# Fitting a helical minibinder to a Psychrobacter HEAT repeat protein

How does a small protein grip a surface that is part grease and part charge? The target, a HEAT repeat domain-containing protein from Psychrobacter, presents a mostly helical site where leucines and a valine mingle with histidines, lysines and an aspartate. A binder has to cover the nonpolar patches without stranding the polar groups between them.

Target sequence: MTSTDKLAQKRKLLEQQSEKIKALADNEAQSSLKCIHLLSVAGGATSETYTAIERRIIEDQDPDGAYHLALMAQSTSDLPVDARQLIELVVTKGNNTQLLSLLKNLPVPPVEMIKQKVVESGDAASIAEMVGYLNANPEGIGSHSILGSGQKERIVPLSEG

Starting binder: SEAREEAFERLRRLVPYHRRMARRNPGNAERLTRIAREIVYEILEEAGIEEIEEVYRRVMRAL

Backbone model:
Amino acid sequence: MTSTDKLAQKRKLLEQQSEKIKALADNEAQSSLKCIHLLSVAGGATSETYTAIERRIIEDQDPDGAYHLALMAQSTSDLPVDARQLIELVVTKGNNTQLLSLLKNLPVPPVEMIKQKVVESGDAASIAEMVGYLNANPEGIGSHSILGSGQKERIVPLSEG
Amino acid sequence: SEAREEAFERLRRLVPYHRRMARRNPGNAERLTRIAREIVYEILEEAGIEEIEEVYRRVMRAL
Repeated sequence: MTSTDKLAQKRKLLEQQSEKIKALADNEAQSSLKCIHLLSVAGGATSETYTAIERRIIEDQDPDGAYHLALMAQSTSDLPVDARQLIELVVTKGNNTQLLSLLKNLPVPPVEMIKQKVVESGDAASIAEMVGYLNANPEGIGSHSILGSGQKERIVPLSEG
Repeated sequence: SEAREEAFERLRRLVPYHRRMARRNPGNAERLTRIAREIVYEILEEAGIEEIEEVYRRVMRAL
């Protein structure tokens, strides 16, 4: 099998898996985390499939799906999702573990909103972790452009990183 | 068979991915594990794996 034939075969298999994932996202409430797991099993999906998963997350107001898809968008360039909208959902409805993870892993996290939510929670362990992190990292992480703008590619493989 | 090989390749990807997600969000580990169980069974059923229960137990020990 030539290298061109191998690429065509991989593309076809990914499209087949993408159609199954997209159908799940379109038809099943609360399916976003399963769809995200299936993305990893398949190694990526079509742009339409990522869009369908994002739509499911927003429709369900699911902070767990939003958190994991936002992290995936951070590690895979040009993922066709609106990372800003996902991050806003996590800040609004997410738990302290998710909020602290966003604080540490986003290039330009919404620091003041996260601080407010973590303090409002009253959880001493989370507040201490947040304060410790901010004291150790007063400059924060460097600025980055807006995430998730790659709509030119029909098939978007996941990066390994 | 080709279906069997594909199934095990998918399971090999699932395990480290699930472990990474669970580490990143321990508050959701129970929900993530339940989802992984569903996916493991679906992969095995789709591929027609005869020793489903043996493979399932092995995969679940790795999660």

The 63-residue binder meets the site with two helices and the loop between them. Nothing here is measured in a lab: every structure and outcome is computed. Each trial makes substitutions in the binder and is compared with the current lead, initially the starting design.

Trial 1. E46M replaces a helix 2 glutamate that forms a salt bridge with target K20. The variant is expected to be a much weaker binder. Methionine hardly reaches the lysine, and binder L32 loses contact with target H37. The missing charge pair is the likely cost.

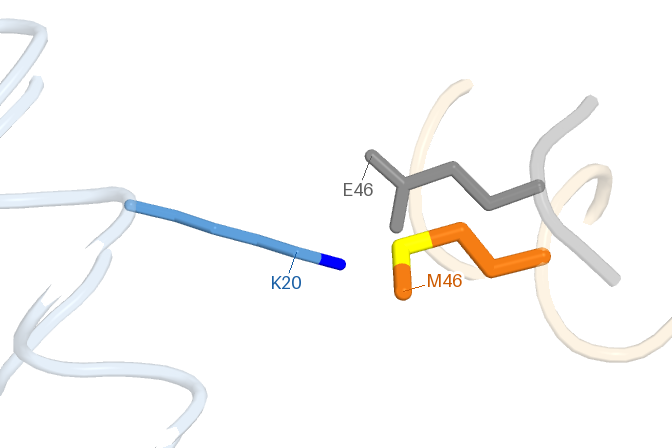
E46M beside target K20, with the old side chain gray, the new one orange and target residues blue. The close-ups each come from a single predicted structure, whose polar contacts are dashed; a bond that most other predictions lack is treated as absent in the text.

Trial 2. R10K and L32W come together. In helix 1, R10 hydrogen-bonds to target Q17 and rests on V41; in helix 2, L32 lies against target L33 and H37. The pair is far inferior by the score. Both keep their packing partners, but the Q17 bond disappears and binder M21 leaves target H37. Either the shorter lysine or the bulky tryptophan could be responsible.

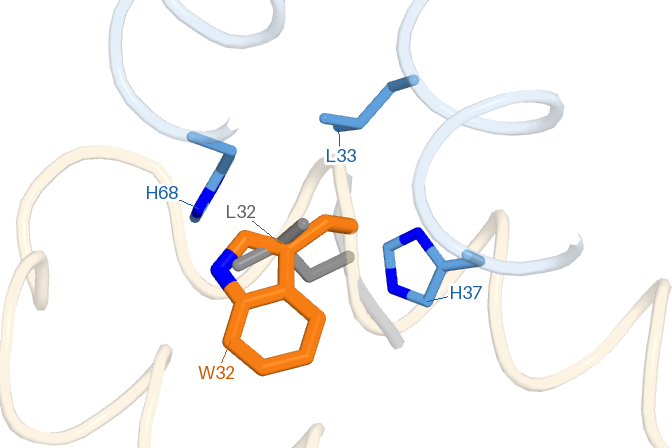
L32W with target L33, H37 and H68.

Trial 3. M21I changes a helix 1 residue touching target H37 and H68, while E38Y removes a helix 2 salt bridge to target K34. Predicted binding falls sharply. The model cannot place this variant reliably, so branching near the histidines and the lost charge are both only suspects.

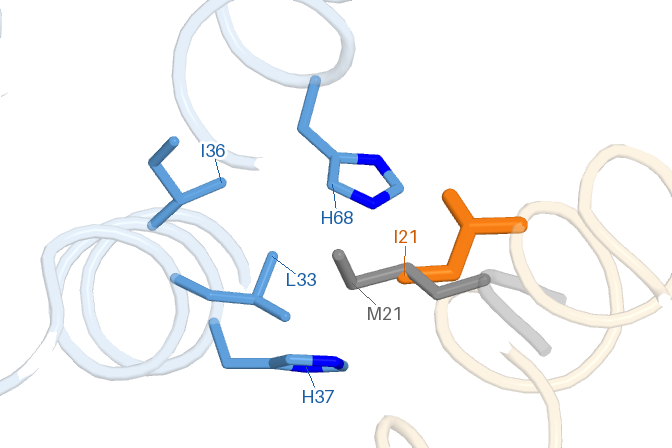
M21I with target L33, I36, H37 and H68.

Trial 4. I35L alters a helix 2 side chain nestled against target L33, K34 and H37. A weaker binder is expected. Leucine touches the same residues, so the contacts do not explain the drop, though its different branching may fit less well.

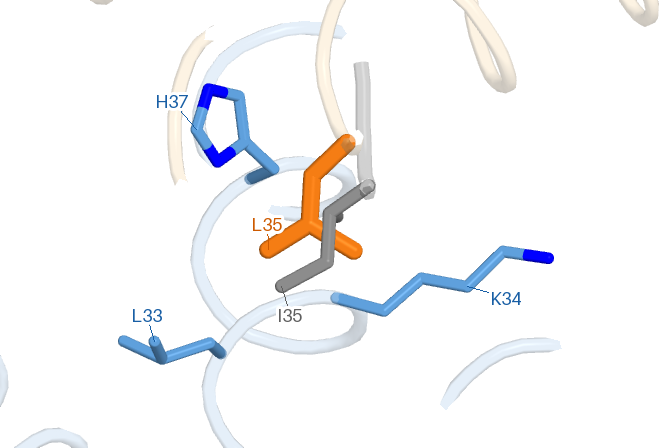
I35L with target L33, K34 and H37.

Trial 5. L32Q and I35Y replace two aliphatic residues that share target L33 and H37. By the score, the result is greatly inferior. No dependable binding arrangement emerges. A polar amide may suit the patch poorly, or the aromatic ring may crowd it.

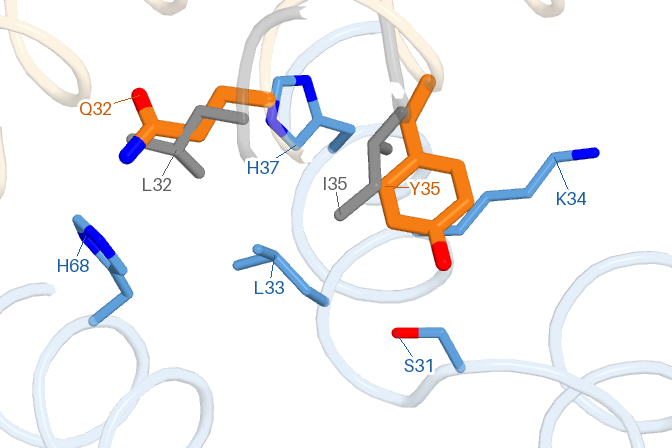
L32Q and I35Y with target L33, K34, H37 and H68.

Trial 6. N25D changes a loop residue resting on target Y67, and R31K changes a helix 2 residue that touches target L33 and pairs with D64. This design is expected to be a stronger binder and becomes the current lead. K31 preserves both interactions. D25 stays on target Y67 and adds hydrogen bonds to H68 and Q98, while binder L14 reaches target H37. The new bonds plausibly outweigh repulsion between D25 and target D64, though neither substitution is tested alone.

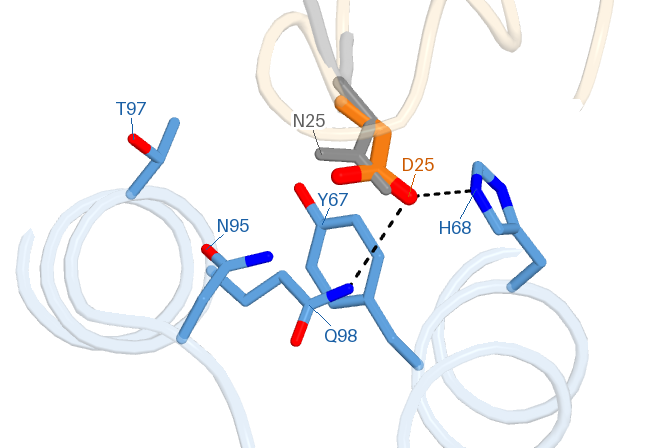
N25D with target Y67, H68 and Q98.

Trial 7. N28L replaces a loop residue hydrogen-bonded to target D64, and I39W enlarges a helix 2 residue lying against target K34, H37 and L38. The variant is far inferior by the score, and its position on the target is uncertain. Leucine's side chain cannot donate a hydrogen bond, and tryptophan may simply be too large.

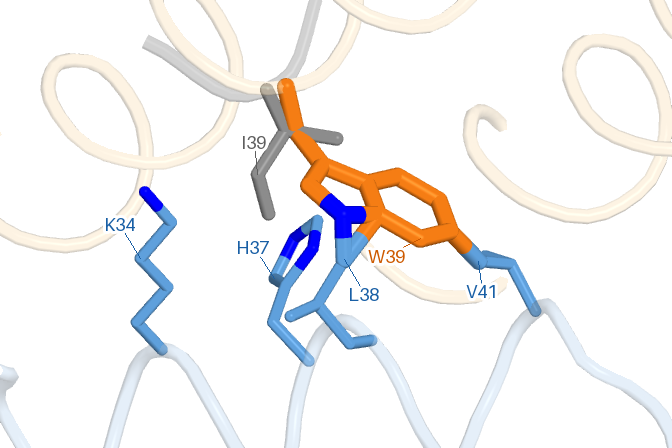
I39W with target K34, H37, L38 and V41.

Trial 8. N28H and I35T revisit the bond to target D64 and the packing against target L33, K34 and H37. The model expects a much weaker binder. Histidine keeps the bond, but threonine loses target L33, and binder L14 slips off target H37. Thinner nonpolar coverage may be the problem, although histidine could contribute.

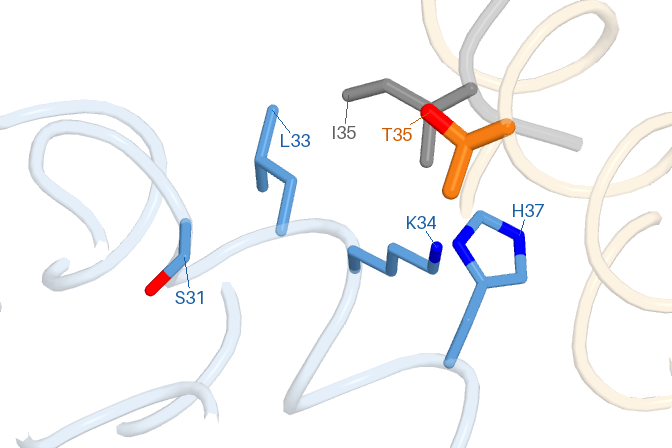
I35T with target L33, K34 and H37.

Trial 9. R13E reverses the charge of a helix 1 residue bonded to the backbone of target V41, while A36I enlarges a helix 2 residue that only grazes target H37. Predicted binding is far weaker, with no trustworthy placement. Glutamate cannot replace arginine as a hydrogen-bond donor, and isoleucine may lack room.

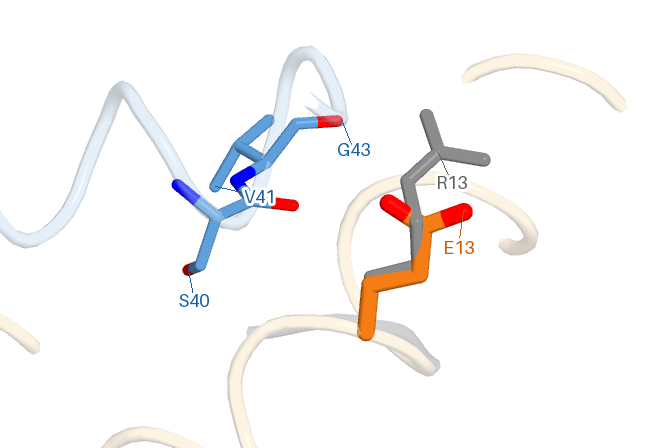
R13E, laid onto the earlier design's pose, with target S40, V41 and G43.

Trial 10. R13K again changes the partner of target V41's backbone, and Y17H changes a helix 1 ring resting on target S40. The score is essentially unchanged, and the current lead stays. Lysine loses the backbone bond, while histidine makes one to target S40. One bond may compensate for the other.

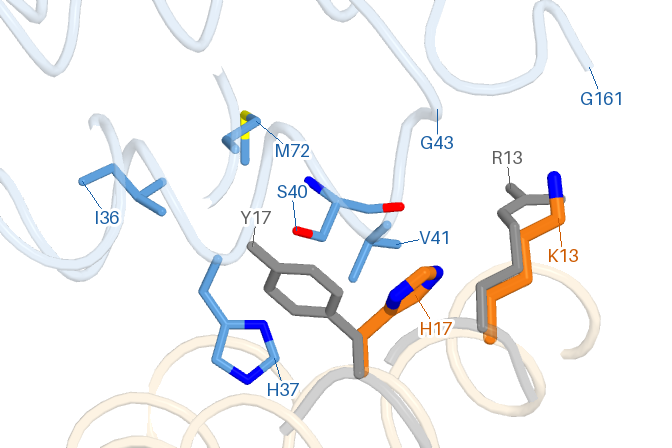
R13K and Y17H with target H37, S40 and V41.

Trial 11. R13S and N28R replace the residues that hydrogen-bond to target V41 and D64, respectively. The combination is inferior by the score. R28 forms a salt bridge with target D64, but serine hardly touches V41, and binder D25 shifts its packing from target H68 to Q98. The new charge pair apparently does not offset the losses.

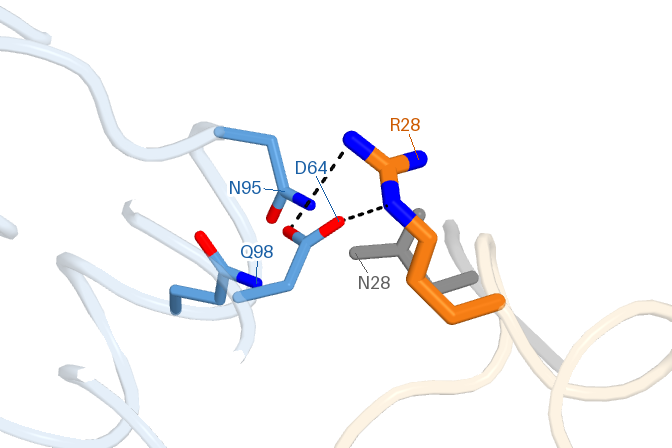
N28R with target D64, N95 and Q98.

Trial 12. I35A and I39V shrink two helix 2 residues that both touch target K34 and H37. A stronger binder is expected, and both substitutions enter the current lead. Each withdraws from target H37, while A35 keeps L33 and K34, and V39 keeps K34 and L38. Elsewhere, binder A36 meets target H37, binder L32 reaches target H68, and binder D25 settles against target Q98. Together, the smaller side chains may let the helix seat more comfortably.

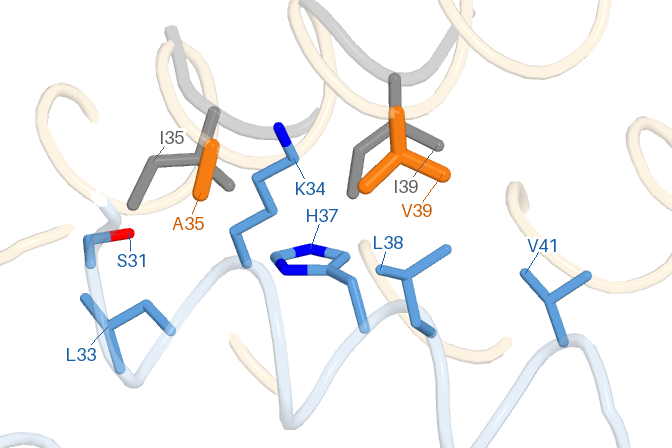
I35A and I39V with target L33, K34, H37 and L38.

Trial 13. N28Q lengthens the loop's partner for target D64, and E42W removes a helix 2 salt bridge to target K34. The variant is level with the current lead by the score and is not kept. Glutamine retains the bond, and tryptophan spreads over target K20, L24 and L38. That packing may balance both the lost bridge and a new repulsion between binder E38 and target E28.

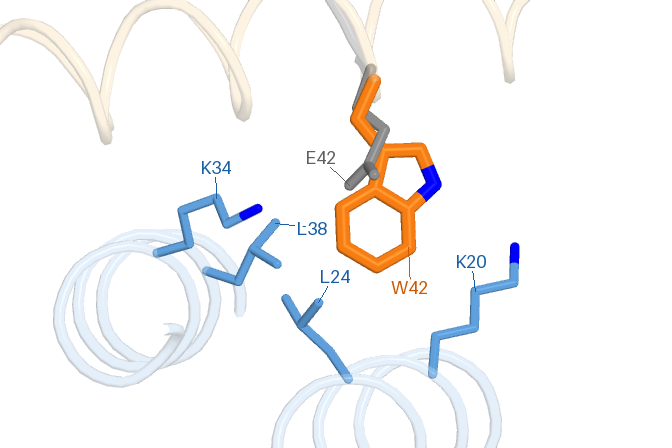
E42W with target K20, L24, K34 and L38.

Trial 14. A35K lengthens the residue against target L33 and K34, while E46D shortens the partner of target K20. Predicted binding is about the same, so the current lead stands. Aspartate keeps the salt bridge, suggesting that charge matters more than length there. Lysine keeps alanine's partners without pressing on target H37, so position 35 need not be tiny.

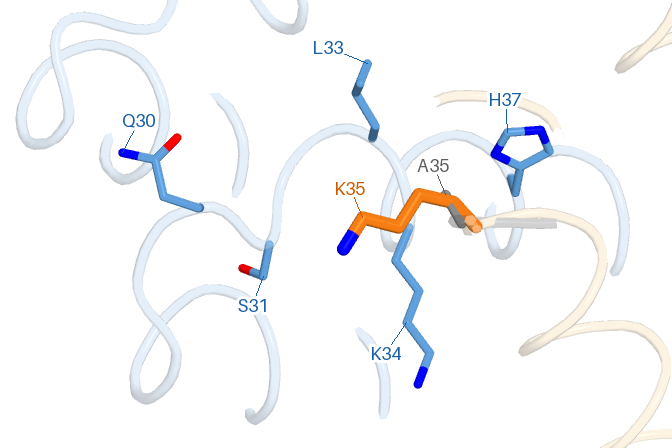
A35K with target L33, K34 and H37.

Trial 15. D25N restores asparagine where aspartate bonds to target H68 and Q98, and A35M changes the residue against target L33 and K34. This design is expected to be a far weaker binder. N25 keeps only target Y67. Methionine reaches target H37, which loses its contacts with binder L14 and L32 and its hydrogen bond with binder H18. Lost loop bonds and crowding at the histidine are both plausible causes.

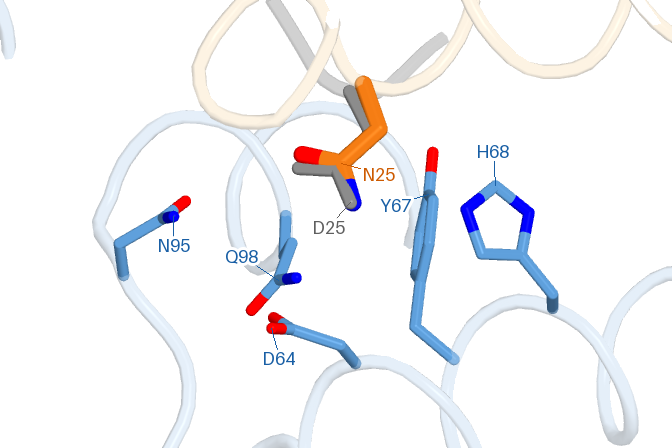
D25N with target D64, Y67, H68 and Q98.

Trial 16. H18Y replaces the helix 1 histidine bonded to target H37, and V39L enlarges the valine against target K34 and L38. The score marks the pair as far inferior. Both new side chains lean on target H37, and the bond from position 18 is gone. Binder L32 gains a backbone bond to target H37 but stops packing against it and H68. Added bulk probably disturbs the fit.

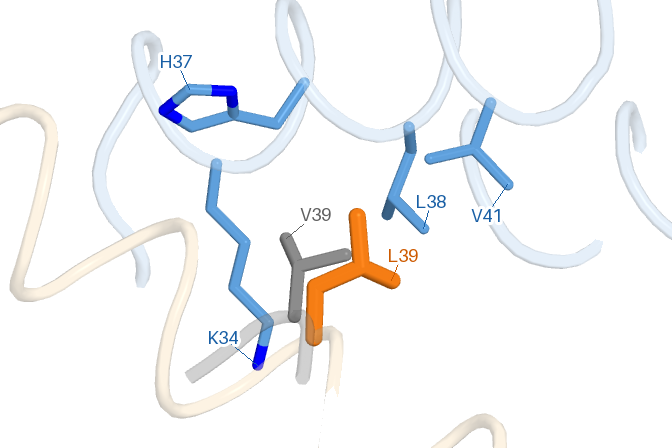
V39L with target K34, H37, L38 and V41.

Trial 17. M21A trims the helix 1 methionine lying against target I36, H37 and H68. The variant is superior by the score and becomes the current lead. Alanine only brushes target H68. Binder Y17 now reaches target H37 as binder A36 leaves it, and binder R13 and I43 pack against target V41. Removing bulk seems to let the neighbors settle closer.

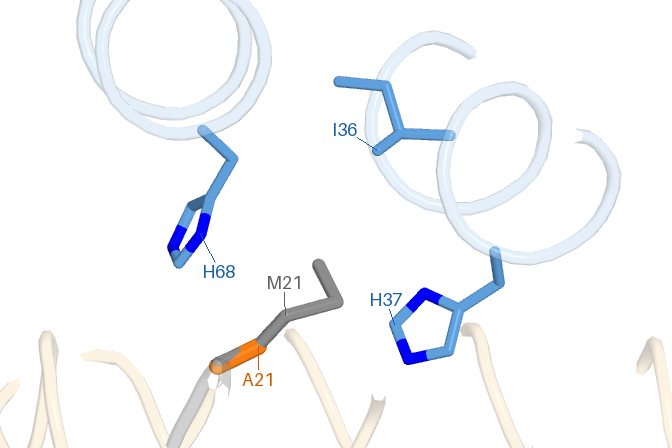
M21A with target I36, H37 and H68.

The best design overall carries M21A, N25D, R31K, I35A and I39V. It is expected to be a much stronger binder than the start, and its interface is predicted with confidence.

Final binder: SEAREEAFERLRRLVPYHRRAARRDPGNAEKLTRAAREVVYEILEEAGIEEIEEVYRRVMRAL

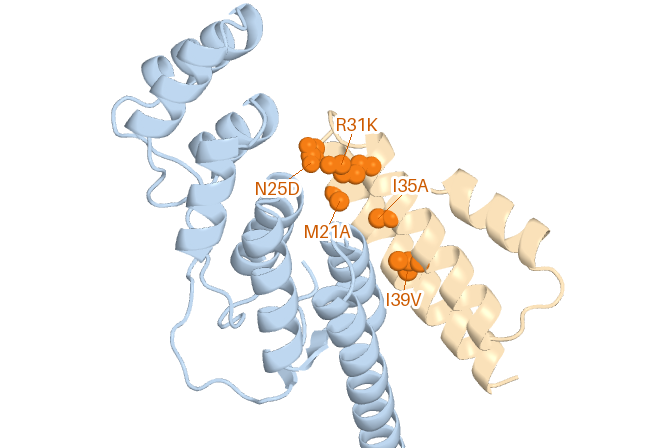
The final complex, with the target pale blue, the binder pale orange and side chains that differ from the start as orange spheres.

So what does this target want? The predictions favor a close but uncrowded fit around target H37, with binder L14, Y17 and L32 packing against it and H18 supplying a hydrogen bond. Nearby, they favor alanine at binder position 21 and the pairing of A35 with V39, which touch target L33, K34 and L38. Target V41 is covered by binder R10, R13, L14 and I43, with R13 also bonding to its backbone.

Around that core, the predictions favor polar partners: an acid at binder position 46 for target K20, binder E38 and E42 for target K34, and binder K31 plus a hydrogen-bond donor at 28 for target D64. In the loop, D25 links target H68 and Q98, while binder R24 and P26 rest on target L71 and T97, respectively.

The predictions argue against removing the charge at 46, adding bulk around target H37, or giving up a polar contact with nothing in return. Most of these preferences come from paired substitutions, so the firmest single-residue lessons are E46 over methionine, I35 over leucine and A21 over methionine.